# Changing a minibinder against a Methylobacterium polyhydroxyalkanoic acid system protein

Target sequence: MAKQIVITVPHSLATEEVRRRLDRHTDWAKRRLEKDNIKIAIEDWHGNARGFAARALGQNVSGSLDIGEDALRLTAALPLTLGLFSPVLEAAARHYAAELLA

Starting binder, 77 residues: SPYERLAENPKEFMEEIRREAERIAKKKGVSPKEALREGADRIFEKYLKAVGKFESPEEMFDAFLDAIIEGLKAALA

This is the structural model for those sequences.
């Protein structure tokens, strides 16, 4: 059974600005991940939401990103093999997103 | 810079998180998962305060990614 994580990061920006910041870094971040053999497929925006799927170290992660008026929400499904590691991933993602949206 | 040190020592970064989580579990009696979540938050905050300000989002991403990859390898070992 997969482990579901949900991360909510408050922001005080217009949703258009959140989207612009995410878009500015997407191509660089994808290339950076590929240098460590992490393949990521990122879907087009559908409104203020987009999905993603990644593969790293033989593990599959999938999820979605949703830009709300007050917060960015990330939902991801992790394989059970990473269950105890998920709090560390949550903390890293939360702190990075908070810095990006600050 | 402090975040360069983070990127150079990802194993020590993960060990700091483990030690902090153990301290929290003993002090608060919370579950191992909750202790790990709180420990990770504390250690990330410690490093962010030491850095003060990243020069770019890319530098922050690099540092965090290196640590996360090392932790993933350990979790899958």
């Amino acid at each position: 059974m997969a482990k579901q994580i949900v991360i909510t990061v408050p922001h005080s920006l217009a949703t258009e600005e959140v989207r612009r910041r995410l878009d500015r870094h997407t191509d660089w971040a994808k290339r950076r991940l590929e240098k460590d053999n992490i393949k990521i497929a990122i879907e087009d925006w559908h409104g203020n939401a987009r999905g993603f799927a990644a593969r790293a170290l033989g593990q599959n992660v999938s999820g979605s990103l949703d830009i709300g008026e007050d917060a960015l929400r990330l939902t991801a499904a992790l394989p059970l093999t990473l269950g105890l590691f998920s709090p560390v991933l949550e903390a890293a993602a939360r702190h990075y997103a908070a810095e990006l949206l600050a | 810079s402090p975040y360069e040190r983070l990127a150079e020592n990802p194993k020590e970064f993960m060990e700091e998180i483990r030690r902090e989580a153990e301290r929290i579990a003993k002090k608060k009696g919370v579950s191992p998962k909750e202790a790990l979540r709180e420990g990770a938050d504390r250690i990330f905050e410690k490093y962010l305060k030491a850095v003060g300000k990243f020069e770019s989002p890319e530098e922050m991403f690099d540092a965090f990614l290196d640590a996360i990859i090392e932790g993933l390898k350990a979790a899958l070992a």

The site is largely helical. One target stretch carries H25, W28, R32 and D36, and another runs from T81 to L100, including F85, V88, R94, H95 and Y96. Target L57 and Q59 lie alongside. The binder meets them mainly through helices 3 and 4.

All structures and outcomes here are computed predictions, with no binding measured. Each trial is compared with the working design, the best so far.

## Trial 1: D41H

Q: Binder D41, in helix 3, salt-bridges target R94 and hydrogen-bonds to target H95. Is D41H predicted to bind more strongly or more weakly?

A: More weakly, so it is dropped. Histidine only grazes target A91 and H95, and probably cannot replace a carboxylate that serves two polar partners.

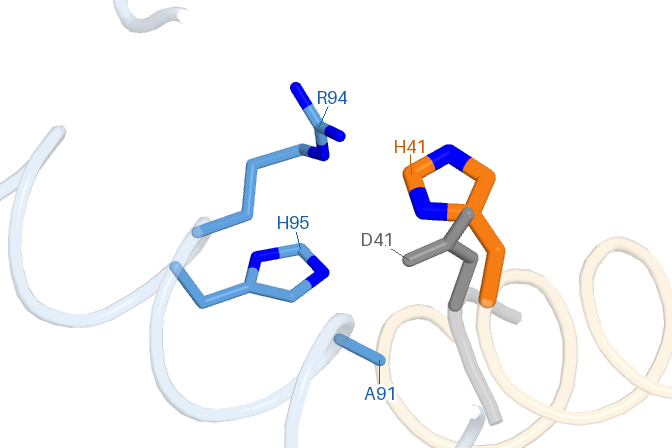
D41H near target A91, R94 and H95, with the old side chain gray, the new one orange and target residues blue. Throughout, dashed lines are the polar contacts of just the one model drawn; the discussion ignores those that don't recur across predictions.

## Trial 2: M60E

Q: Binder M60, in helix 4, rests against target Y96 and E99. How does M60E alter predicted recognition?

A: Recognition is about the same, and M60 stays. Glutamate keeps the contact with target Y96 and hydrogen-bonds to target H95, perhaps offsetting lost packing.

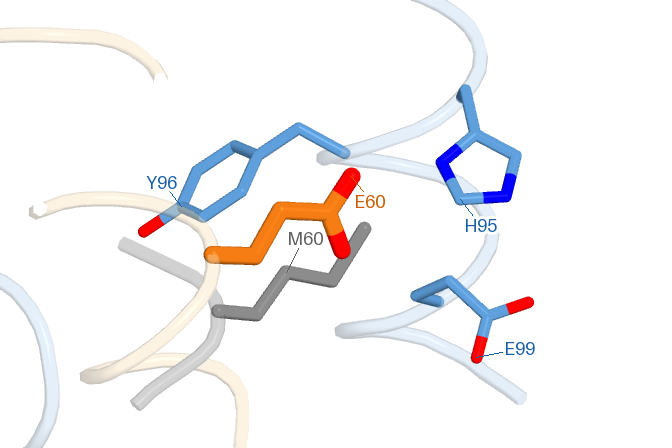
M60E near target H95, Y96 and E99.

## Trial 3: L48S, D62Y, A75L

Q: Binder L48 lies against target H95, D62 salt-bridges target R32, and A75 grazes target T81 and F85. Are L48S, D62Y and A75L together predicted to be affinity-enhancing, affinity-reducing or neutral?

A: Affinity-reducing, and they are discarded. S48 and L75 make no lasting contact. Y62 covers target W28, A29, R32 and L33, while binder F61 loses the latter two. Tyrosine may compete with its neighbour, but no change is isolated.

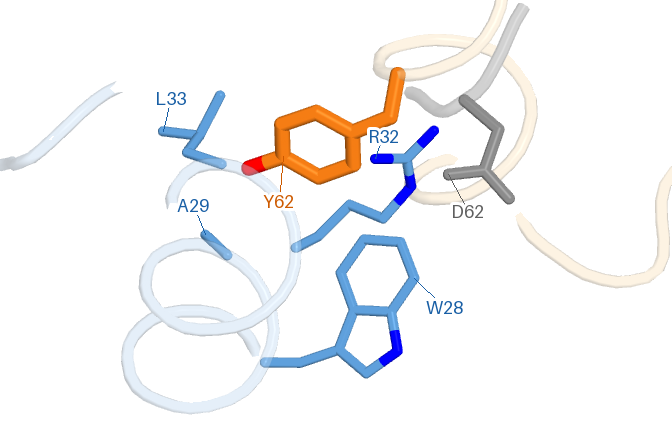
D62Y near target W28, A29, R32 and L33.

## Trial 4: I17L, R37E, F61M, F64M

Q: Binder I17 touches target V88, and R37 salt-bridges target E90. In helix 4, F61 spans target W28, A29, R32, L33 and Y96, and F64 meets target A92. Do I17L, R37E, F61M and F64M make a stronger or weaker predicted binder?

A: A weaker one, which is set aside. L17 and M64 keep their partners, but M61 retains only target W28 and Y96, and E37 sits near the negative target E90. Reduced packing and charge repulsion could both contribute.

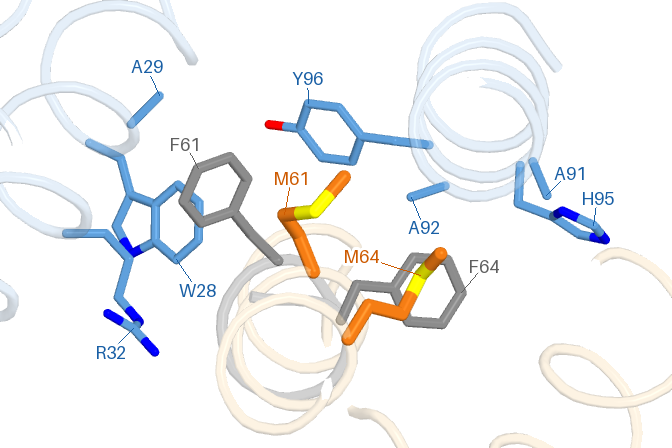
F61M and F64M near target W28, A29, R32, A92 and Y96.

## Trial 5: D66A

Q: Binder D66, in helix 4, salt-bridges target R32 but lies near the like-charged target D36. What does D66A do to modelled recognition?

A: Little, and D66 stays. Alanine makes no lasting contact, so losing both an attraction and a repulsion may roughly cancel.

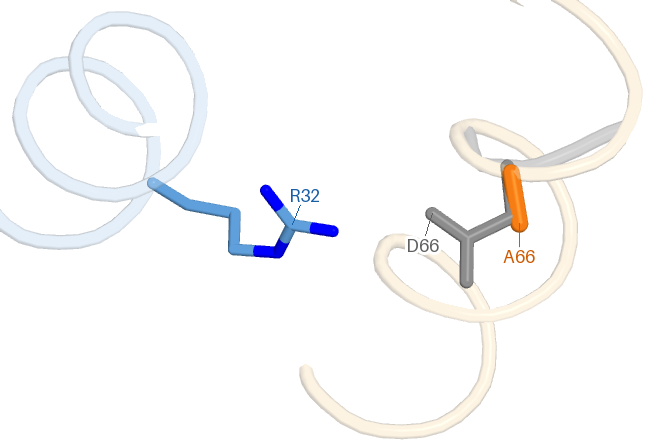
D66A near target R32.

## Trial 6: L48Q

Q: Binder L48, in helix 3, leans on target H95. Is L48Q expected to raise affinity, lower it or leave it alone?

A: Raise it, and this becomes the working design. Glutamine hydrogen-bonds to target H95, suggesting that the imidazole favors a polar partner long enough to reach it.

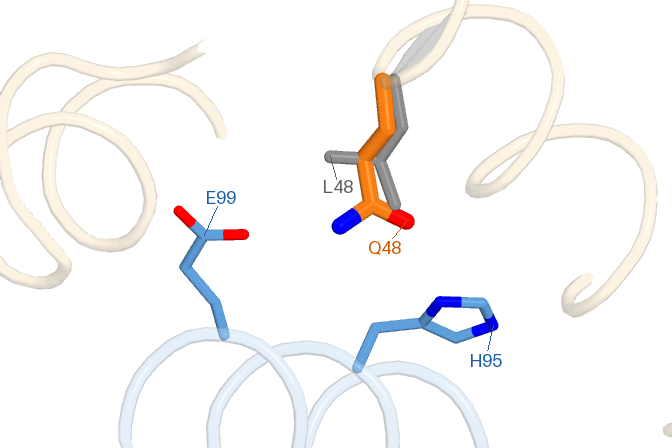
L48Q near target H95 and E99.

## Trial 7: F54W, L65Q, D66E, K73F

Q: Binder loop residue F54 grazes target E99. In helix 4, L65 meets target R32 and L33, D66 pairs with target R32, and K73 touches target L57. Do F54W, L65Q, D66E and K73F strengthen or weaken predicted binding?

A: They weaken it greatly and are dropped. The binder cannot be placed reliably, so no contacts explain the result. Putting polar glutamine into a packed position is one possible cause.

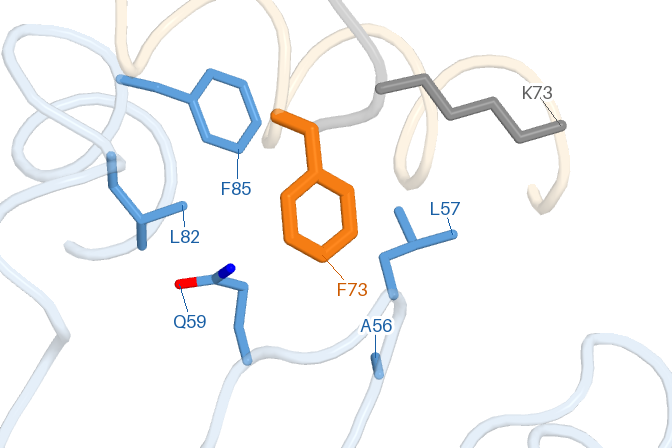
K73F, laid onto the earlier design's pose, near target A56, L57, Q59, L82 and F85.

## Trial 8: F64I

Q: Binder F64, in helix 4, now lies against target Y96. How does F64I affect predicted recognition?

A: Recognition worsens, so F64 stays. Isoleucine only brushes target A92. Though hydrophobic, it probably lacks the ring's reach and flat surface.

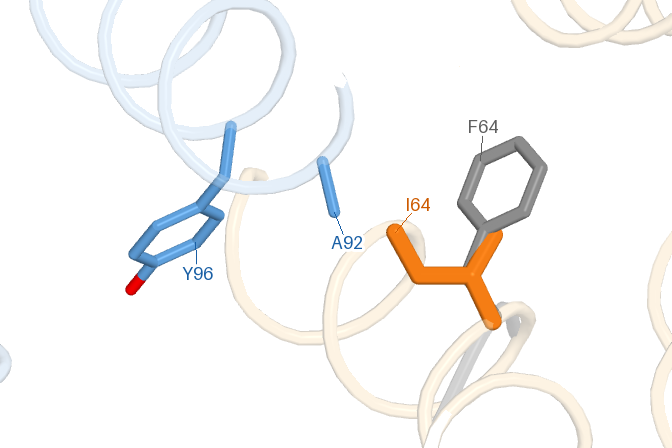
F64I near target A92 and Y96.

## Trial 9: D66M

Q: Binder D66 still sits between the opposite charges of target R32 and D36. Is D66M affinity-enhancing, affinity-reducing or neutral in the prediction?

A: Strongly affinity-reducing, and it is discarded. Methionine hardly reaches target R32, and binder E58 and L76 lose packing. Alanine was tolerated, so the missing salt bridge alone cannot explain this. A long nonpolar chain may suit this charged spot poorly.

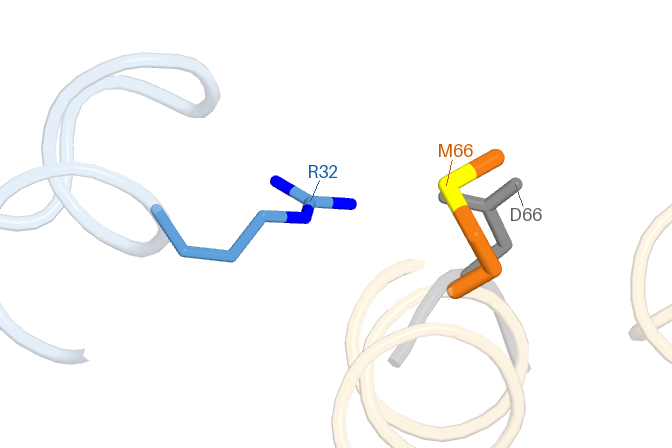
D66M near target R32.

## Trial 10: L36F, V51A, I68L, I69L

Q: In binder helix 3, L36 touches target L84 and P87, while V51 has no lasting partner. In helix 4, I68 skims target F85, V88, L89, A92 and Y96, and I69 meets target D36 and I38. Do L36F, V51A, I68L and I69L give a stronger or weaker predicted binder?

A: A stronger one, and all four carry forward. F36 and L69 keep the same partners, A51 has none, and L68 settles against target F85, A92 and Y96. Closer hydrophobic fit may help, though this trial cannot assign credit.

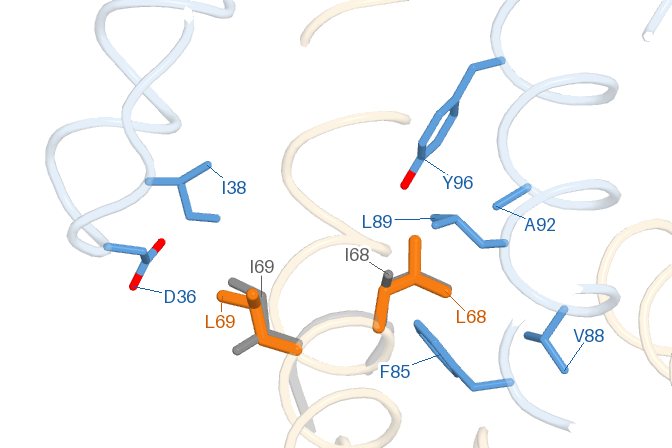
I68L and I69L near target D36, I38, F85, A92 and Y96.

## Trial 11: K33E

Q: Binder K33, in helix 3, touches target P87 and lies near target K3. How does K33E alter computed recognition?

A: Recognition improves, and E33 joins the working design. It keeps the packing and salt-bridges target K3, so turning repulsion into attraction is the likely reason.

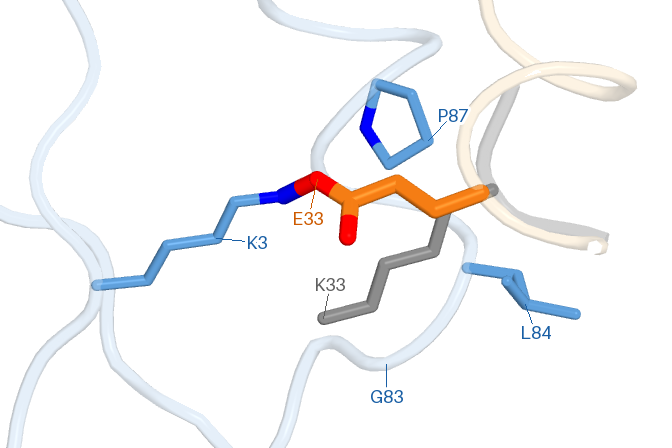
K33E near target K3, L84 and P87.

## Trial 12: F36L, E38I, P57I

Q: Binder F36 meets target L84 and P87, E38 has no lasting partner, and loop residue P57 touches target L100. Are F36L, E38I and P57I together predicted to enhance affinity, reduce it or be neutral?

A: They reduce it and are dropped. L36 trades target L84 for V88, I38 finds no partner, and I57 moves onto target H25, Y96 and E99. Binder E58 loses its hydrogen bond to target H25. Either rearranged region could be responsible.

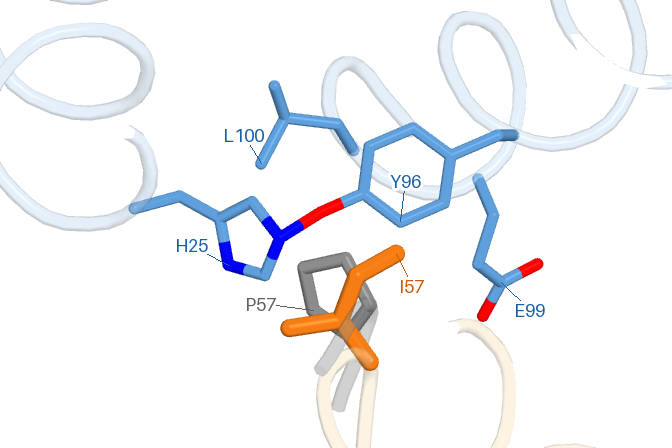
P57I near target H25, Y96, E99 and L100.

## Trial 13: D62E

Q: Binder D62, in helix 4, salt-bridges target R32. Is D62E a stronger or weaker predicted binder?

A: Neither; it is about equivalent, and D62 stays. Glutamate keeps the bridge and adds packing on target W28 and R32, suggesting that either acid fits.

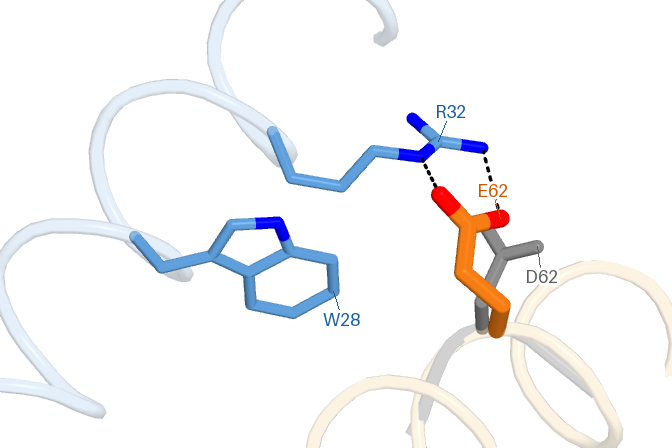
D62E near target W28 and R32.

## Trial 14: F36L

Q: Binder F36, in helix 3, covers target L84 and P87. What does F36L alone do to predicted recognition?

A: Recognition worsens, so F36 stays. Leucine keeps both partners and adds target V88, but binder P32, L68 and A75 lose contacts. The ring may help seat the surrounding interface, and probably contributed to the gain in trial 10.

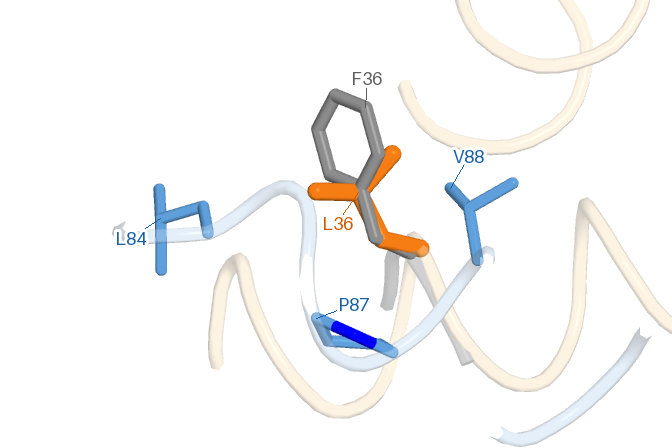
F36L near target L84, P87 and V88.

## Trial 15: Q48H, P57N, M60N

Q: Binder Q48 hydrogen-bonds to target H95, P57 touches target L100, and M60 lies against target H95, Y96 and E99. Are Q48H, P57N and M60N together expected to enhance affinity, reduce it or be neutral?

A: They enhance it, and all three carry forward. H48 rests on target H95 and E99, while both asparagines make only glancing contact. Binder Y3 now packs against target A92 and Y96 and hydrogen-bonds to the latter's backbone. The changes may make room for Y3, but none is isolated.

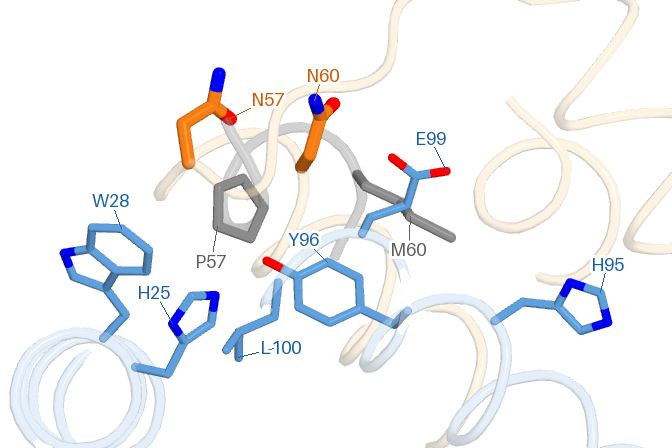
P57N and M60N near target W28, H95, Y96, E99 and L100.

## Trial 16: N57Q

Q: Binder loop residue N57 brushes target W28 and Y96. Does N57Q strengthen or weaken modelled binding?

A: It weakens it greatly, so N57 stays. Glutamine packs against target W28 and L100, but binder D41 and H48 lose contacts with target H95, and binder F54 leaves target Y96. The longer chain may shift this end of the interface.

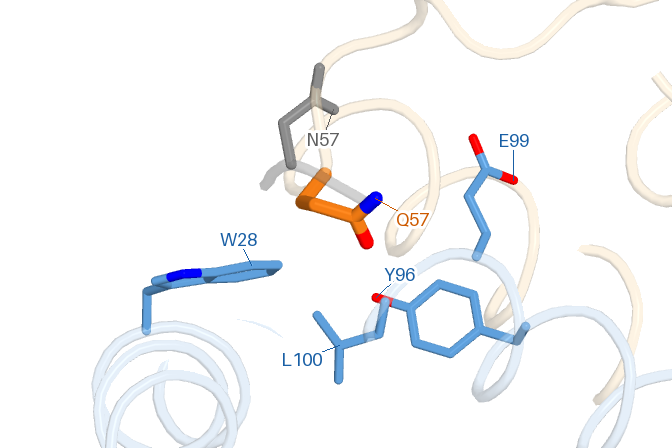
N57Q near target W28, Y96, E99 and L100.

## Trial 17: N57Q, F64Y, L76F

Q: Binder N57 grazes target W28 and Y96, F64 meets target A92, A93 and Y96, and L76 touches target Q59. How do N57Q, F64Y and L76F alter predicted recognition?

A: Recognition is far worse, with no reliable placement, and they are discarded. N57Q alone is already costly, so the other two cannot be judged.

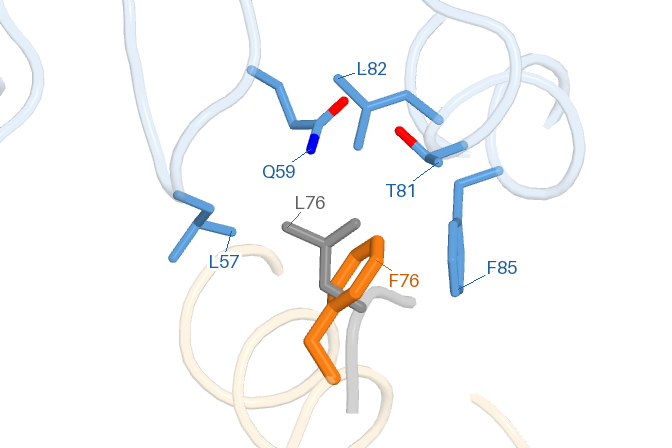
L76F near target L57, Q59, T81, L82 and F85.

## Trial 18: M14L, A40N, D41T, L72A

Q: Binder M14 covers target L84, F85 and V88, A40 grazes target P87 and A91, D41 pairs with target R94 and H95, and L72 meets target A56, L57 and L82. Are M14L, A40N, D41T and L72A predicted to be affinity-enhancing, affinity-reducing or neutral?

A: Strongly affinity-reducing, and they are dropped. No dependable complex emerges. Removing the D41 charge and shortening L72 are plausible causes, but cannot be separated from the rest.

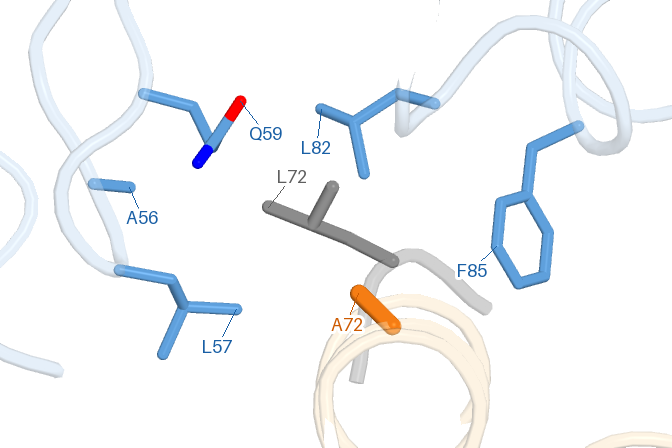
L72A near target A56, L57, Q59, L82 and F85.

## The final design

The overall best comes from trial 15 and carries K33E, L36F, L48H, V51A, P57N, M60N, I68L and I69L. It is predicted to bind far better than the start, with a confidently modelled interface.

Final sequence: SPYERLAENPKEFMEEIRREAERIAKKKGVSPEEAFREGADRIFEKYHKAAGKFESNEENFDAFLDALLEGLKAALA

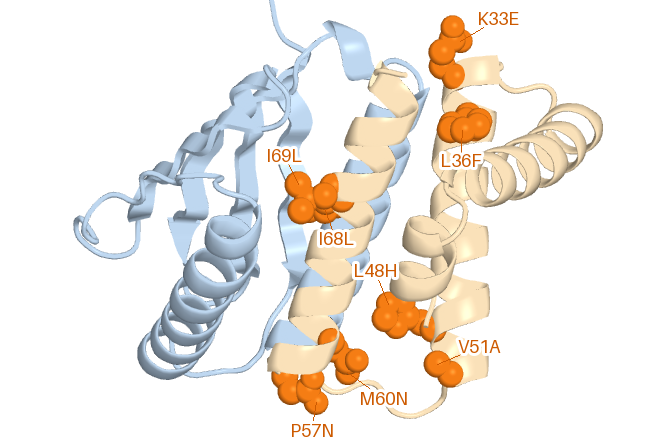
The whole final complex, with the target pale blue, the binder pale orange and side chains that differ from the start as orange spheres.

## What this target wants from a binder

The predictions favor a broad hydrophobic face. Binder F36 covers target L84, P87 and V88, and binder F64 covers target A92, A93 and Y96. Both rings outperform the aliphatic replacements tested alone. Binder Y3, M14, I17, F44, F61, L65, L68, L69 and L72 extend this face, though none is tested singly.

Among polar positions, the models favor aspartate at binder 41 for target R94 and H95, and glutamine or histidine at binder 48 beside target H95. Glutamate beats lysine at binder 33, although its bridge to target K3 is not among the final design's main contacts. Near target R32, either acid serves at binder 62, and aspartate or alanine at binder 66.

The predictions argue against histidine at binder 41, methionine at 66 and lengthening N57 to glutamine. They also caution against judging a side chain by its own contacts, since new packing in one place can come with losses elsewhere.